A tryptophan on an exposed strand of the target marked this binding site, with a hydrophobic patch and several arginines nearby. The target was a DUF2835 domain-containing protein from Halomonas, possibly just one domain of it, and the binder was a 91-residue minibinder. Binding was never measured, and all structures and outcomes here were computed predictions.

Target sequence: MPSIDVILHLSPDECLAHYEGRVANVRTRSVDGRWVVFPSDAIRRVVGKNGVHGVFRLEFSAQGRFTSIHPLSYR

Starting binder sequence: SKYYNPEDDKNKIAILDKDENGRPYIIGMPPFESSLAEAFMEVILEEVDSEEDLDAFEEKLDEYVEENGKPEEEAKKFMKKLRKEFRERRQ

Here is the predicted structure of the unmutated complex.
């Protein structure tokens, strides 16, 4: 399954903007320097009490559909 | 199926990669009129440096559209807007 590892740094307030639909997309950098834009719904799966911070693996189908997100640098 | 259904594209991610010559190309494309596609256009504009980069990008986009049965008219509108924005930012 294709994947890309991305760097996220979102405060709780920034996460709330995504939950409320005020910002529909997350724009970030992959670890290897590529630009990645993905739907905000993915954040719901990895948000903690201090927002979203660290390196995450995004998995997607061969057709580009987002399937999962997992933390790599936060345990 | 050959029929395009925009609901199938709602959760697509967009990734901008570069070939061996440093020219940008896409890996996956959300619905062309979606907010995700609009955000992605901004990313593309940051990475293209010339009309040749846009020509190469369009060539890859056309291949993607053909291979995946995407709506050609919307792709053409997206490219027209992208070129207009590129020219306005440079001139």
């Amino acid at each position: 399954m294709p994947s890309i590892d991305v760097i996220l740094h979102l405060s709780p307030d920034e996460c709330l903007a995504h939950y409320e639909g005020r910002v529909a997309n997350v724009r970030t950098r992959s670890v290897d320097g590529r630009w990645v834009v993905f739907p905000s719904d993915a954040i719901r799966r990895v948000v903690g009490k201090n927002g979203v911070h660290g390196v995450f693996r995004l998995e997607f189908s061969a057709q580009g559909r987002f399937t999962s997100i997992h933390p790599l640098s936060y345990r | 199926s050959k029929y395009y259904n925009p609901e199938d594209d709602k959760n697509k991610i967009a990734i901008l990669d570069k070939d061996e010559n440093g020219r940008p190309y896409i890996i996956g494309m959300p619905p062309f009129e979606s907010s995700l596609a609009e955000a992605f256009m901004e990313v593309i504009l940051e990475e293209v440096d010339s009309e040749e980069d846009l020509d190469a990008f369009e060539e890859k986009l056309d291949e993607y559209v053909e291979e995946n049965g995407k709506p050609e008219e919307e792709a053409k509108k997206f490219m027209k807007k992208l070129r207009k924005e590129f020219r306005e930012r440079r001139q």

In the starting model, the binder's first strand paired with the target's, with backbone hydrogen bonds from Ala14 to target Val37 and from Leu16 to that tryptophan, Trp35. Binder Ile13 and Ile15 covered the patch around target Phe60. The binder's first helix met target Arg65 and Phe66, while its second lay across target Asn25, Arg27, Trp35 and Val37.

## Candidate 1: I13L, A14I, L36A

Together, I13L, A14I and L36A made predicted binding far weaker, so the starting design remained the current lead. Binder Ile13 had rested against target Phe38, Phe60 and Phe66, Ala14 had paired with target Val37, and Leu36 had covered target Asn25, Val37 and Phe38. The edited binder could not be placed reliably, and the loss could not be assigned to any one edit.

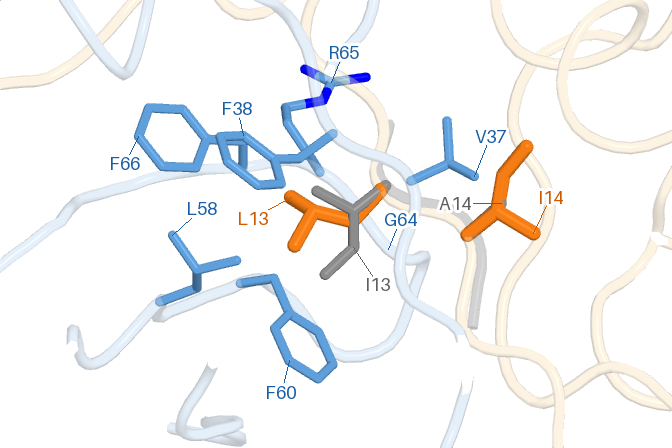
I13L and A14I are shown near target Val37, Phe38, Phe60 and Phe66, with old side chains in gray, new ones in orange and target residues in blue. Here and below, any dashes link polar atoms that lie close in one sampled model; the text follows the consensus of the predictions, so the two can differ.

## Candidate 2: K12R

K12R left predicted binding about the same and was not kept. In the loop before the binder's first strand, arginine made the same hydrogen bond to the backbone of target Gln63 as lysine had, though it no longer leaned on target Gly64. One long, positive side chain apparently stood in for the other.

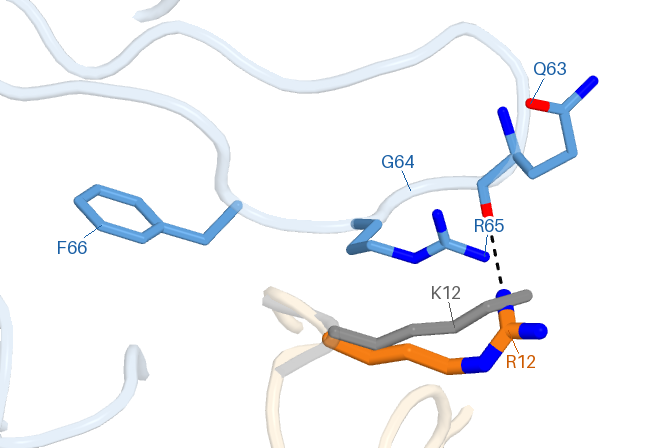
K12R is shown beside target Gln63, Gly64, Arg65 and Phe66.

## Candidate 3: G28Y

G28Y was predicted to boost binding, and this candidate became the current lead. Glycine, in the binder's second strand, had made no lasting contact with the target. Tyrosine reached target Phe60, Ala62, Gln63 and Gly64, and its ring probably helped by extending the buried surface at the rim of the hydrophobic patch. Elsewhere, binder Glu47 gained a salt bridge with target Arg29, while Lys12 lost its bond to target Gln63.

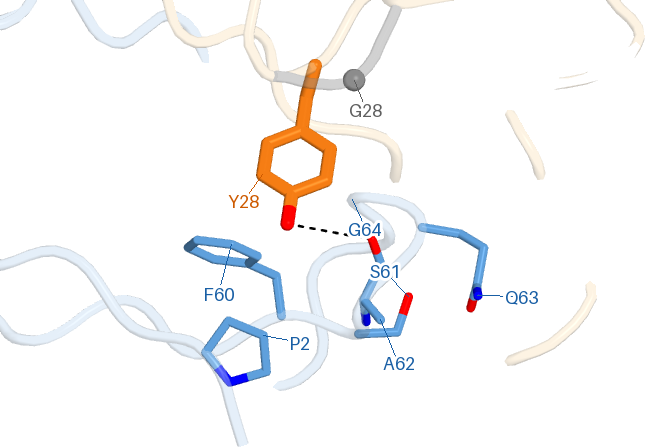
G28Y is shown with target Pro2 and the stretch from Phe60 to Gly64.

## Candidate 4: Y4H

Predicted binding was essentially unchanged by Y4H, which was set aside. Tyrosine, in the binder's opening loop, had only grazed target Arg45, Phe66 and Thr67, and histidine found no consistent partner. This position seemed to contribute little to the interface.

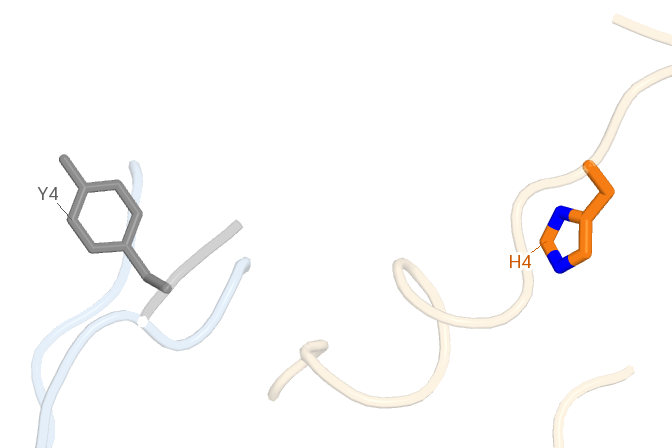
Y4H is shown with the old binder laid onto the new pose and no target residue close enough to draw.

## Candidate 5: K10S

K10S made no appreciable difference to predicted binding and was dropped. At this spot in the binder's first helix, lysine and serine alike only brushed target Pro39. Binder Ile13 traded contact with target Phe38 and Phe66 for Val36 and Leu58, to no evident benefit.

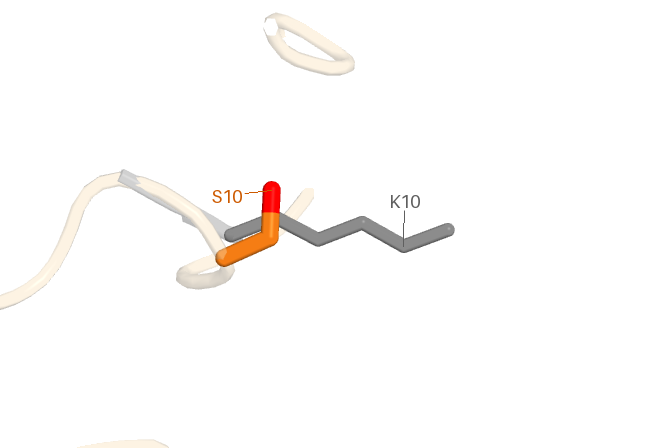
K10S is shown without target residues, none being near enough to draw.

## Candidate 6: A14G

With A14G, predicted binding was stronger, and the edit joined G28Y in the current lead. Glycine kept the strand's backbone hydrogen bond to target Val37, and Phe40 of the binder's second helix now settled against the same valine. Removing the methyl group may have made room for that packing.

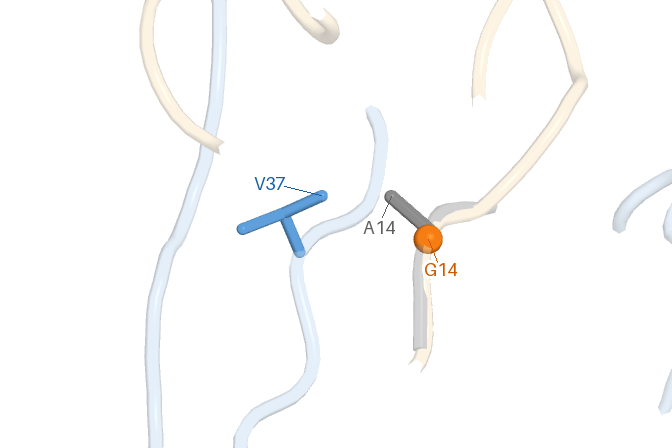
A14G is shown opposite target Val37.

## Candidate 7: L36A

On its own, L36A was predicted to boost binding, and it was carried forward. Leucine, in the binder's second helix, had pressed against target Asn25, Val37, Phe38 and Pro39, whereas alanine only skimmed Asn25 and Val37. In exchange, binder Ser35 gained a hydrogen bond to target Asn25, and binder Ala39 came to rest on target Val37. The smaller side chain plausibly let the helix seat better. This also suggested that L36A had not driven the loss in candidate 1, although the surrounding sequence differed.

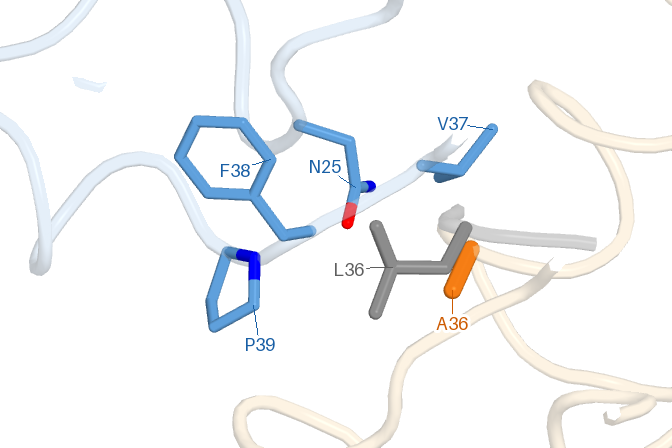
L36A is shown with target Asn25, Val37, Phe38 and Pro39.

## Candidate 8: K12S

After K12S, predicted binding stayed level, and the current lead was retained. Lysine had lain against target Arg65, while serine made only glancing contact with target Val37, Phe38, Pro39 and Gly64. The long side chain in this binder loop appeared dispensable.

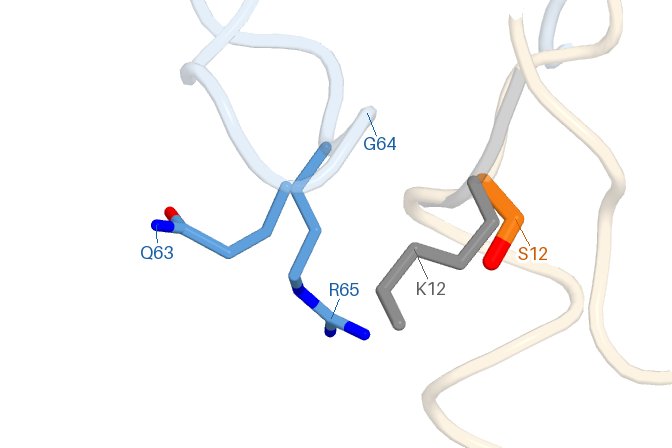
K12S is shown near target Gln63, Gly64 and Arg65.

## Candidate 9: S35E

S35E was predicted to diminish binding and was discarded. Serine, at the start of the binder's second helix, had hydrogen-bonded to target Asn25, but glutamate hardly engaged that residue or its neighbor Ala24. Binder Ala39 also came away from target Val37. A charged group with no partner may have disturbed the seating of the helix.

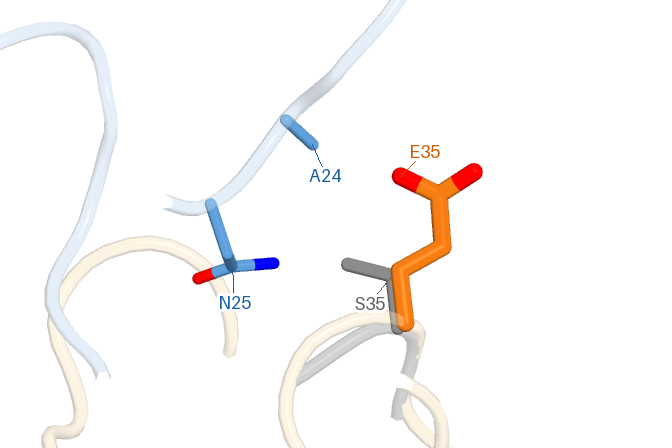
S35E is shown beside target Ala24 and Asn25.

## Candidate 10: G14L

Predicted binding was far weaker with G14L, so glycine stayed. Leucine preserved the backbone bond to target Val37 and even added side-chain contact with it. However, binder Tyr28 lost its hydrogen bond and packing with target Ala62, and Ser35 lost its bond to target Asn25. Bulk in this central strand probably acted as a wedge, loosening contacts on both sides, which would also fit the result with isoleucine here in candidate 1.

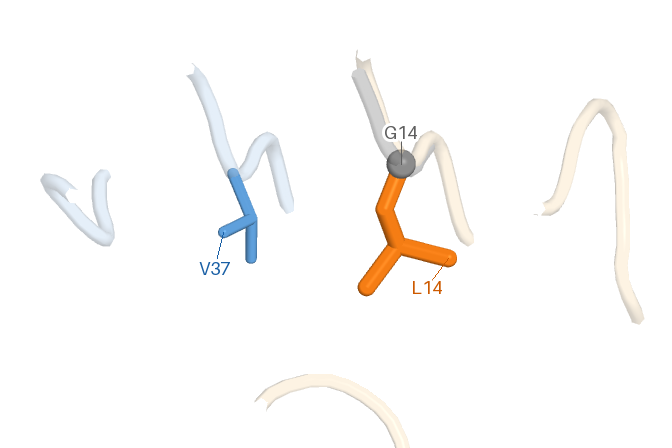
G14L is shown opposite target Val37.

## Candidate 11: K2D, A36I, F40Q

The combination of K2D, A36I and F40Q was predicted to diminish binding and was not adopted. Near the binder's N-terminus, Asp2 brushed target Arg65, where lysine had made no regular contact. In the second helix, Ile36 regained the contacts that leucine had once made, while Gln40 gave up most of phenylalanine's hold on target Val37. The binder's hydrogen bonds to target Ala62 and Asn25 were lost. Renewed bulk at position 36 and a polar group facing a valine were both plausible causes, but their effects were not separated.

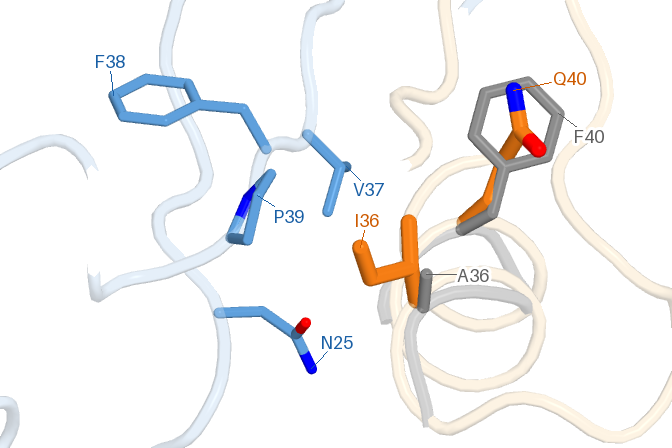
A36I and F40Q are shown with target Asn25, Val37, Phe38 and Pro39.

## Candidate 12: I13R, A36R, A39L

I13R, A36R and A39L gave much weaker predicted binding, leaving the current lead in place. Binder Ile13 had nestled among target Phe38, Phe60 and Phe66, Ala36 had sat near target Asn25 and Val37, and Ala39 had touched target Arg27 and Val37. No dependable arrangement of the new complex emerged. Burying a charge among aromatic rings is generally costly, and the larger helix residues may have crowded the target, but no single edit could be blamed.

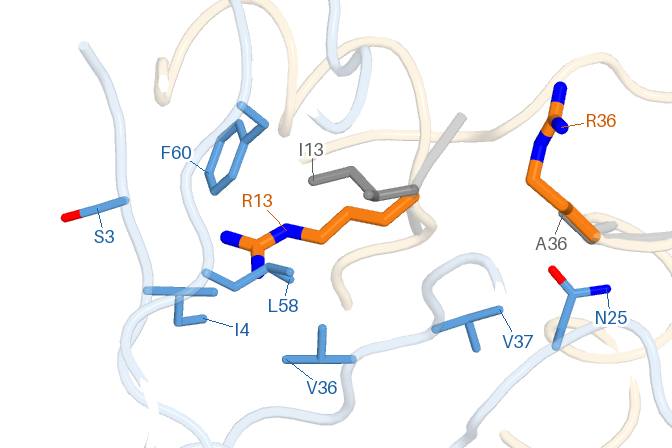
I13R and A36R are shown laid onto the earlier design's pose, near target Ile4, Asn25, Val37, Leu58 and Phe60.

## Candidate 13: S35Y

S35Y had little effect on predicted binding and was not retained. Tyrosine replaced serine's hydrogen bond to target Asn25 with packing against target Ala24. That bond was evidently not essential, and the ring may have offered compensation that glutamate could not.

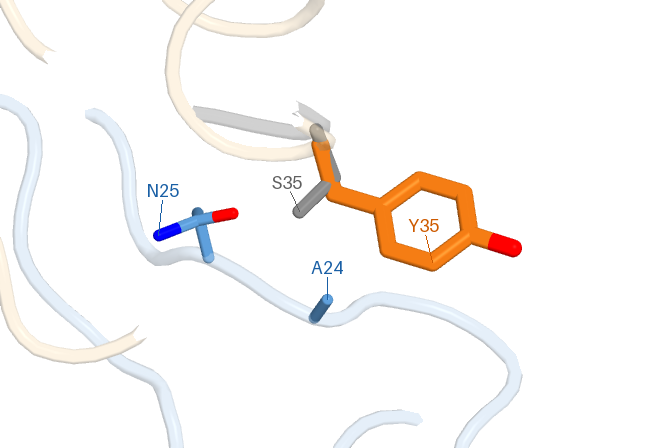
S35Y is shown beside target Ala24 and Asn25.

## Candidate 14: Y28K

Y28K led to weaker predicted binding, and tyrosine was kept. Lysine still bonded to the backbone of target Ala62 and touched Gly64, but it lacked the ring's contacts with target Phe60 and Gln63. This suggested that tyrosine's broad surface mattered beyond its hydrogen bond.

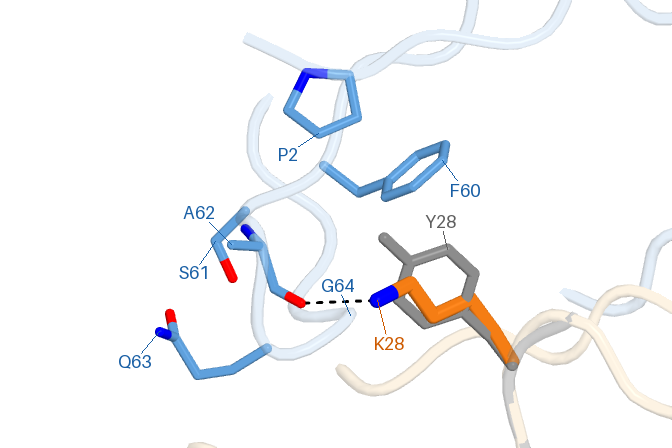
Y28K is shown with target Pro2 and the stretch from Phe60 to Gly64.

## Candidate 15: K12D

With K12D, predicted binding held steady, and the edit was left out. Aspartate formed a salt bridge with target Arg65, against which lysine had merely rested, and binder Asp17 gained one with target Arg34. Such pairs often yield little when water competes for the charges, which may explain the result.

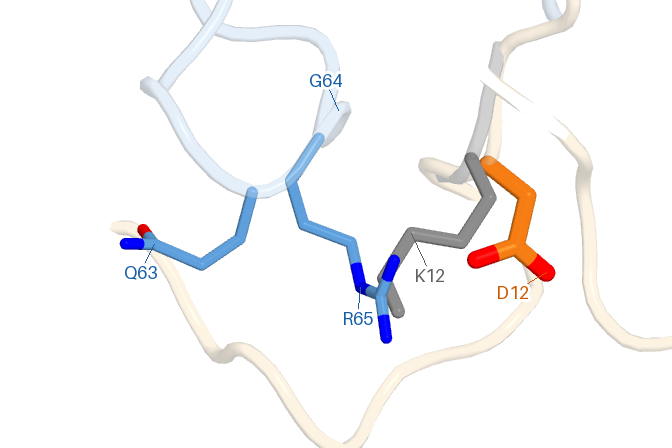
K12D is shown near target Gln63, Gly64 and Arg65.

## Candidate 16: K12S, G14A, S34G

Made together, K12S, G14A and S34G were predicted to boost binding, and all were kept. Binder Ser12 gave up lysine's contact with target Arg65, Ala14 maintained the backbone bond to target Val37, and loop position 34 had no persistent target contact before or after. Target Asn25 now bonded to the backbone of binder Ala36 instead of to Ser35, and binder Phe40 left target Val37.

The contacts did not clearly explain the gain, since K12S alone had been neutral and glycine had earlier outperformed alanine at position 14. Gly34 may have let the start of the second helix adjust, but that edit was never tried alone.

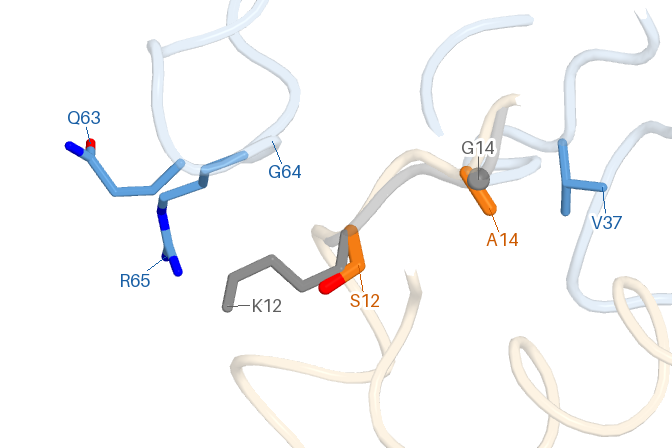
K12S and G14A are shown with target Val37, Gln63, Gly64 and Arg65.

## What the predictions favored

Candidate 16 was the best design overall. It differed from the start by K12S, G28Y, S34G and L36A, its interface was modelled with confidence, and its predicted binding was far stronger.

Final binder sequence: SKYYNPEDDKNSIAILDKDENGRPYIIYMPPFEGSAAEAFMEVILEEVDSEEDLDAFEEKLDEYVEENGKPEEEAKKFMKKLRKEFRERRQ

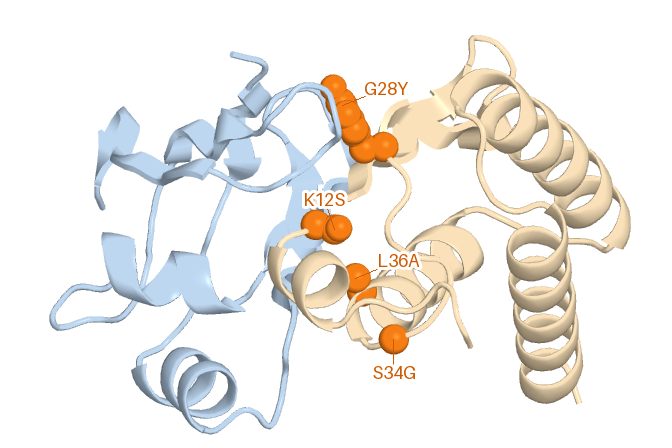
The final complex is shown with the target in pale blue, the binder in pale orange and side chains that differ from the start as orange spheres.

The predictions favored a binder whose strand paired with target Val37 and Trp35 through positions 14 and 16, with glycine or alanine at 14. Hydrophobic Ile13 and Ile15 covered the patch around target Phe60, and an aromatic residue at 28 extended that cover. On the second helix, small residues at 36 and 39 sat by target Asn25, while Val43 met target Arg27, Trp35 and Val37. Acidic binder residues, never edited, matched the target's arginines: Glu7 and Asp8 with Arg65, Asp17 with Arg34, and Glu47 with Arg29.

Binder positions 4, 10 and 12 tolerated the substitutions tried, and 35 accepted serine or tyrosine. The predictions disfavored bulk at 14 or 36, glutamate at 35 and loss of the ring at 28. Charge at 13, a larger residue at 39 and a polar one at 40 also looked risky, though these appeared only alongside other edits.